Tuning a minibinder against a bacterial DUF2513 protein

The starting design was a 66-residue minibinder with three helices, the first two of which lay against the strands and loops of its target, a bacterial DUF2513 domain-containing protein. All structures and binding effects described here were computed, not measured.

Target sequence: MKRDMDLVRLILLEIENKYRSTAIYDLVIEGYDTETVAYHCKILYEAGLISNYKAQYADNEIYGFGVGSLTWDGNDFLEKIRDDSQWKKVKDTITQKGLPMVIETIKSVANAFISAAVEGITNSILKG

Starting design: SEEEREEAREMLEELVWRIMEEMEDDNKAFAIARALEKAFEEAEKEGKLDIVKDFESIVNEIIENQ

Co-folded model of the target and the binder:
């Protein structure tokens, strides 16, 4: 199954919105089937962006699954891509430069945009 | 108190994930996890937060006897 970073962003947003305590069961993202959402939750857990993942199988098919909360790293990653405009810029940059669409590249490009914004704010203060 | 409520929820979270991760039968694990959450929700409405200590004993026995 191909990794979809748009779905990753939607999953992190939905976990942030829905998590109260213990677990979220059978998380639903509109436009994606259960198997696809569960797979992305599994790899988010493996990447350390969410705290827990457990799948429930029947006849070698996913029957249900549970997820935990965003980890510290999960929260920090989400903050870099939360904004629609920022996320679009990050994706466009990665695509234009022929870079791999992976977490470390997304972080690096997002951090570059953040650093440029901070530099611009600092320059504005110094010139005002 | 909100501090006692938060502490009880943290203990419940630990127990729920312990059941889901450590039980061999995942269907039973999910059923037990959801039962604990539902029982806690009802007890929380009545301020009976110490029920999580009973849950801890139940979870320990389940895992030890599988």

On helix 1, the binder's L12, E13 and V16 gathered around target T22, while W17 reached across to the strands. On helix 2, F30 lay between target Y25 and the strands, and R34 and E37 also met that tyrosine. Each variant was made from the best design up to that point, called the parent sequence.

With F30->E and E37->Y, the binder likely ranked far below the parent sequence. Binder F30 had rested against target Y25, K54, A55, Q56 and F65, and E37 had hydrogen-bonded to target T22 and Y25. The variant could not be placed reliably on the target. Putting a charge where a ring had been, or a ring where an acid had been, could each have been responsible.

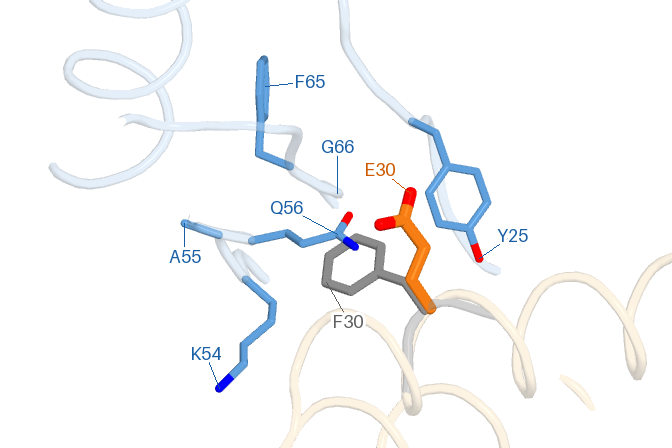
F30->E laid onto the parent's pose near target Y25, K54, Q56 and F65, with the old side chain gray, the new one orange and target residues blue. Dashes in these pictures mark polar contacts in a single prediction; the text counts only contacts that most of the models share.

Per the model, L12->F with D26->M probably impaired recognition of the target severely. Binder L12 had leaned on target T22, while binder D26 only grazed the target from K54 to Y57. No dependable binding arrangement emerged. The larger phenylalanine may have crowded the T22 loop, but the two swaps were not separated.

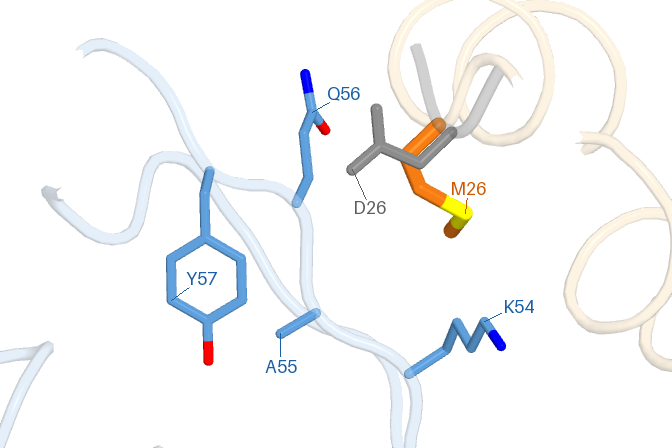
Binder D26->M beside target K54, A55, Q56 and Y57.

A33->S sent predicted affinity sharply down. This helix 2 alanine had only brushed target Y25, yet adding a hydroxyl left the binder without a convincing placement. So light a contact does not explain so large a loss, though a polar group may be unwelcome beside that ring.

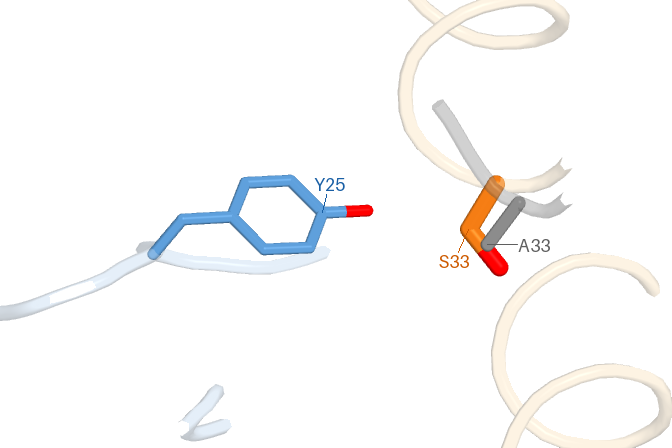
Binder A33->S beside target Y25.

With R34->Y, the design likely fell well behind the parent sequence as a binder. The arginine had lain along target Y25 and formed a salt bridge with target D26. Tyrosine offers a surface for packing but no positive charge, so losing the bridge is a plausible cause. The variant's own position was too uncertain to check this.

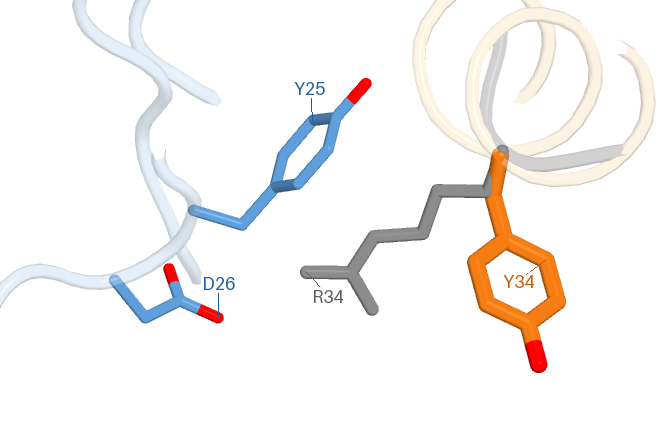
R34->Y laid onto the parent's pose, with target Y25 and D26.

The model suggested that E21->G with F30->Y greatly weakened recognition. Binder E21 had hydrogen-bonded to target N52, and glycine both removes that side chain and tends to loosen a helix. The other swap added a hydroxyl to the ring lying against target Y25 and F65. With no trustworthy complex to inspect, this variant alone could not divide the blame.

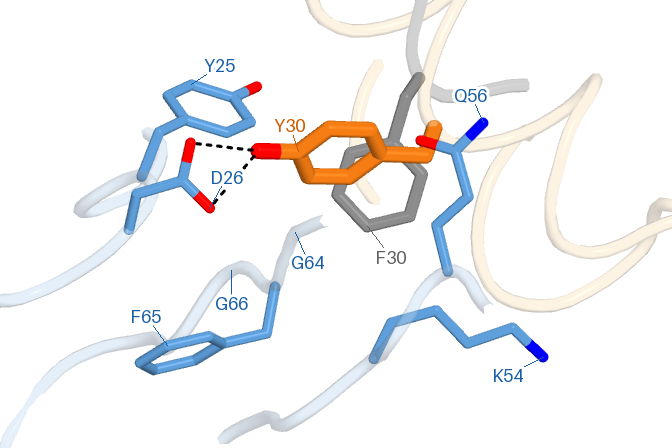
Binder F30->Y among target Y25, K54, Q56 and F65.

For binder D26->E, predicted affinity went down. The longer acid turned a glancing approach into packing against target Q56 and a hydrogen bond to the backbone of target Y57. Those gains do not account for the decline, a reminder that added contacts need not improve a design.

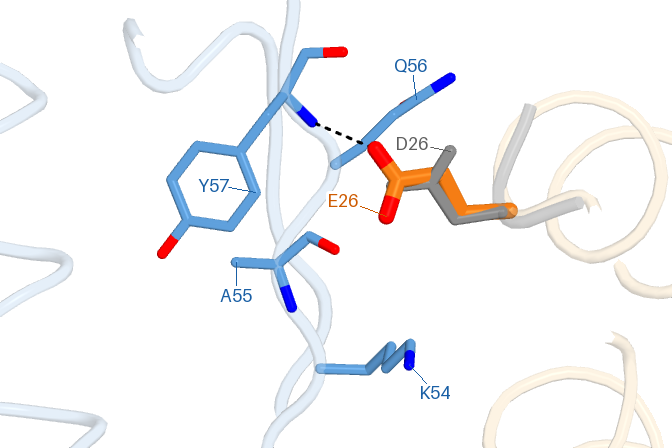
Binder D26->E with target K54, A55, Q56 and Y57.

Carrying W17->M and F30->N, the binder likely ranked far beneath the parent sequence. Binder W17 had hydrogen-bonded to the backbone of target T22 and spread over A23, N52, Y53 and G66 through G68. Methionine lacks that broad, flat ring, and asparagine is smaller and more polar than phenylalanine. Losing both aromatics may be why no clear binding mode remained.

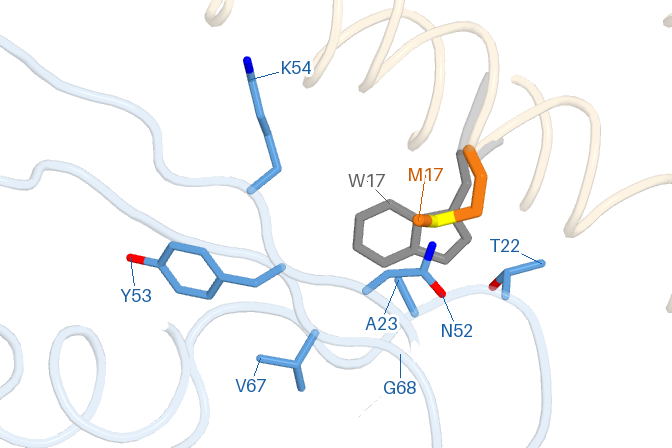
W17->M laid onto the parent's pose, with target T22, A23, N52, Y53 and V67.

Per the model, E13->D with M23->L probably impaired recognition. Binder D13 kept the hydrogen bond to target Y19 and touched S21 as well as T22, while binder position 23, in a loop, had no lasting contact either way. Elsewhere, binder V16 lost its contact with target T22, and W17 lost its bond to that residue's backbone. The helix may have shifted against the target loop, though neither swap could be singled out.

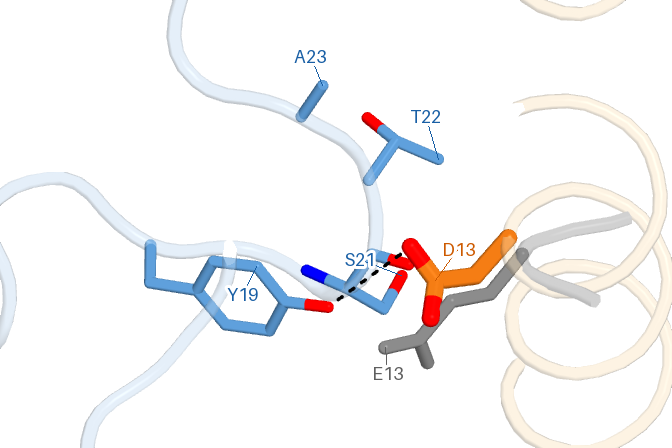
Binder E13->D beside target Y19, S21, T22 and A23.

Predicted affinity dropped steeply with W17->D alone. A short acid replaced the tryptophan that had spanned target A23, Y53 and V67, and the binder found no settled position. Aspartate covers little surface and is costly to pull out of water, which suggests that this patch needs a large, mostly nonpolar partner.

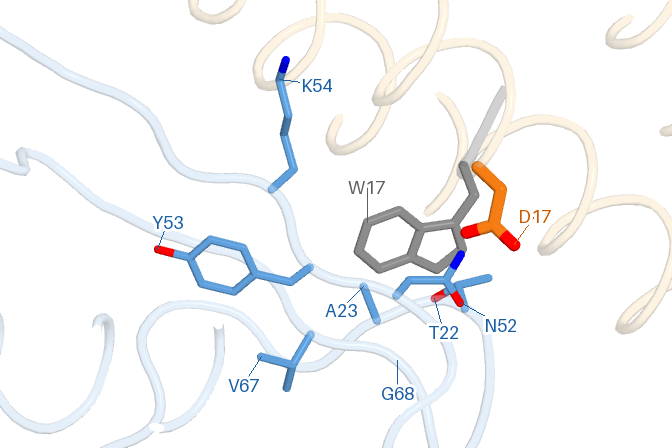
W17->D laid onto the parent's pose, with target T22, A23, N52, Y53 and V67.

With F30->Y by itself, the binder likely ranked far below the parent sequence. One added hydroxyl was enough to make its placement unreliable, so the earlier pairing with E21->G need not have owed its loss to the glycine. The space among target Y25, Q56 and F65 may offer that hydroxyl too little room or no suitable partner.

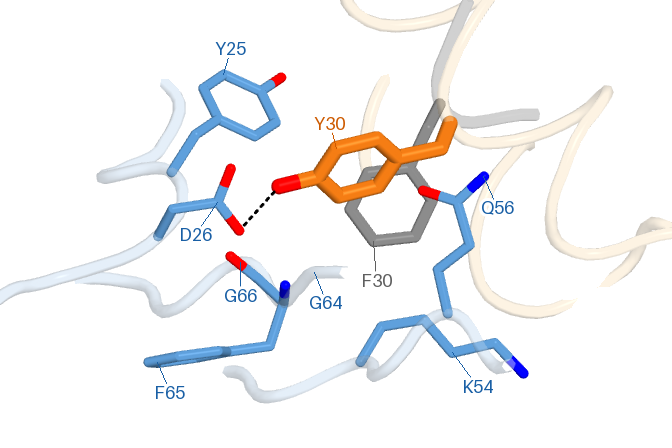
Binder F30->Y with target Y25, Q56, G64, F65 and G66.

According to the model, E13->A with V16->P probably did heavy damage to recognition. Both original residues had touched target T22, and E13 had also hydrogen-bonded to target Y19. Alanine cannot make that bond, and proline tends to break a helix, here right beside binder W17. Either could explain the lack of a credible complex.

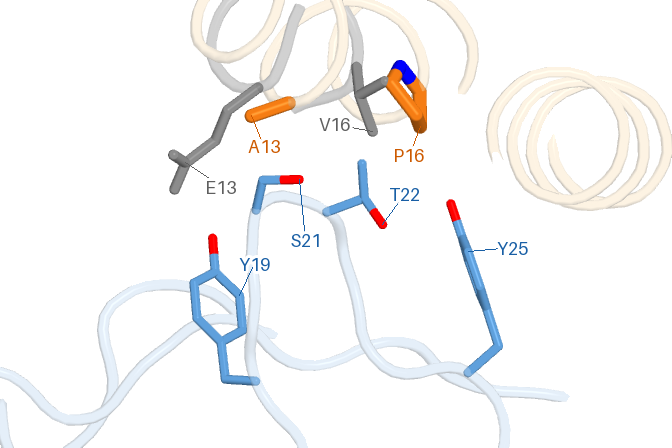
Binder E13->A and V16->P near target Y19, S21, T22 and Y25.

E21->Y moved predicted affinity up. Like the glutamate, the tyrosine hydrogen-bonded to target N52, but it also rested against that residue and bonded to the backbone of target Y53. Binder W17 gave up its contact with target G68. A long ring with a polar tip seemed to suit this strand, preserving the old interaction while reaching further. This variant became the parent sequence.

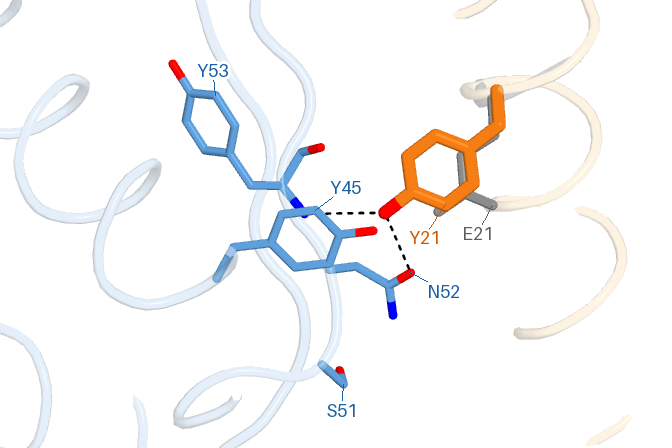
Binder E21->Y with target Y45, S51, N52 and Y53.

With E44->K and I63->L, the binder likely ranked alongside the new parent sequence. Neither position, on helices 2 and 3 respectively, engaged the target consistently before or after, which probably explains why even a charge reversal was tolerated. Binder R9 gained a hydrogen bond to the backbone of target S21 without evident benefit. The swaps were not kept.

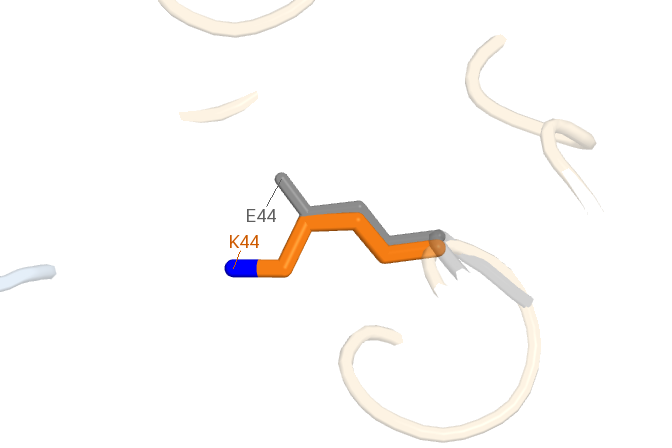
Binder E44->K, with no target residue close enough to be drawn.

Per the model, E13->F probably made recognition much worse. The phenylalanine still touched target T22 but could not hydrogen-bond to Y19. Binder Y21 also stopped packing against target N52, while binder D26 picked up contact with target Q56. The result suggested that position 13 needs a polar partner for target Y19 more than it needs bulk.

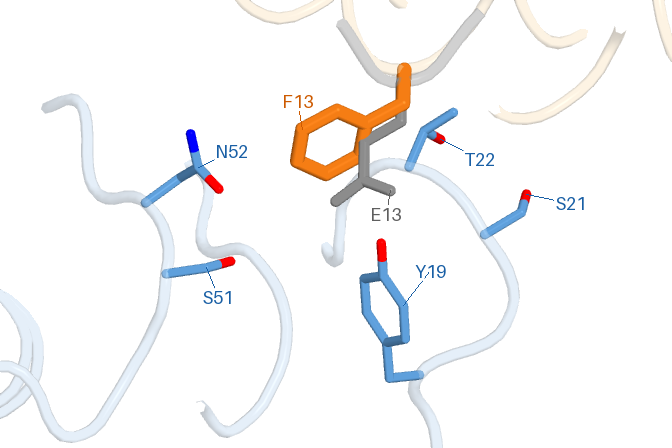
Binder E13->F near target Y19, S21, T22 and N52.

F30->Q brought a large fall in predicted affinity. Glutamine stayed against target Y25 and Q56 and even hydrogen-bonded to Q56, but it let go of K54, A55 and F65. Binder W17 also lost target Y53, although Y21 gained contact with target K54. A new hydrogen bond apparently could not replace the nonpolar ring, in keeping with the other, more polar replacements tried here.

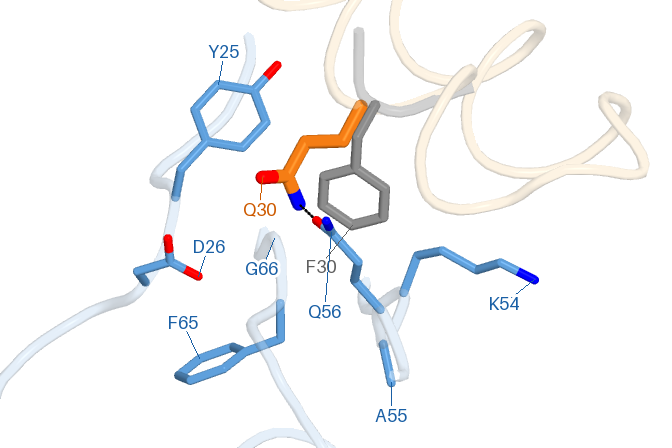
Binder F30->Q among target Y25, K54, A55, Q56 and F65.

With E13->D and E37->T, the binder likely ranked above the parent sequence. Binder D13 hydrogen-bonded to both target Y19 and T22. T37 lacked the glutamate's bond to T22 but kept the one to Y25 and still nestled against both. Binder A33 now met target Y25 through packing and a backbone hydrogen bond, and the backbone of binder M20 bonded to target K54. In exchange, binder W17 lost its bond to the target T22 backbone, M20 left target Y25, and Y21 lost its packing against target N52.

The shorter side chains may have let the helices settle closer. Since E13->D had also appeared in a losing variant, its value may depend on context, and neither swap can take sole credit. Both were kept.

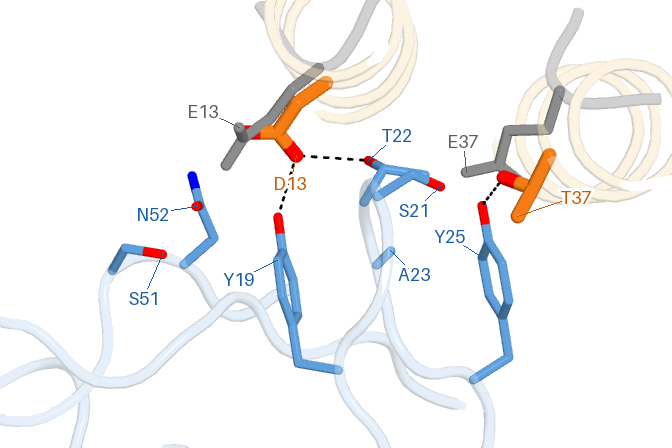
Binder E37->T and E13->D with target Y19, S21, T22 and Y25.

That variant, combining E13->D, E21->Y and E37->T, was the best overall. It was predicted to bind far better than the starting design, with a confidently modelled interface.

Final design: SEEEREEAREMLDELVWRIMYEMEDDNKAFAIARALTKAFEEAEKEGKLDIVKDFESIVNEIIENQ

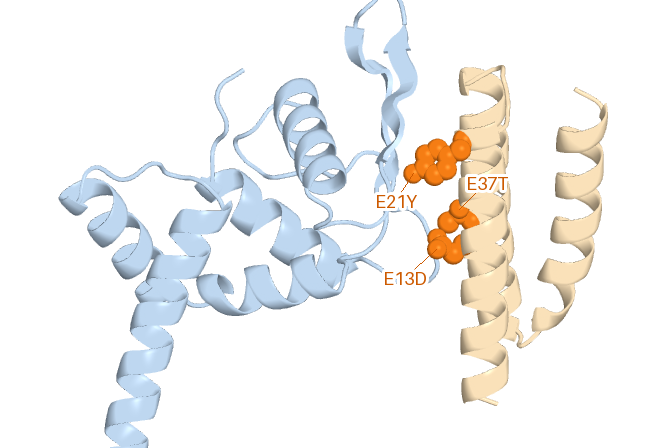
The whole final complex, with the target pale blue, the binder pale orange and the side chains changed from the start as orange spheres.

For this target, the predictions favor a binder built around two aromatic anchors: tryptophan at position 17, over target A23, N52, Y53, G66 and V67, and phenylalanine at 30, against target K54 through Q56 and F65. Tyrosine at 21, bonding to target N52 and the Y53 backbone, was the one improvement traced to a single swap. Along the target's loops, the predictions favor an acid at binder position 13 to meet Y19, best as aspartate paired with threonine at 37. They also favor alanine at 33 beside target Y25, and arginine at 34 to bridge to target D26.

They argue against shrinking either anchor or making it more polar, even by a hydroxyl at position 30, and against serine at 33, glutamate at binder position 26, or an aromatic ring in place of the charged residues at 13 and 34. Proline and glycine in helix 1 are sensible to avoid on general grounds, though neither was tested alone.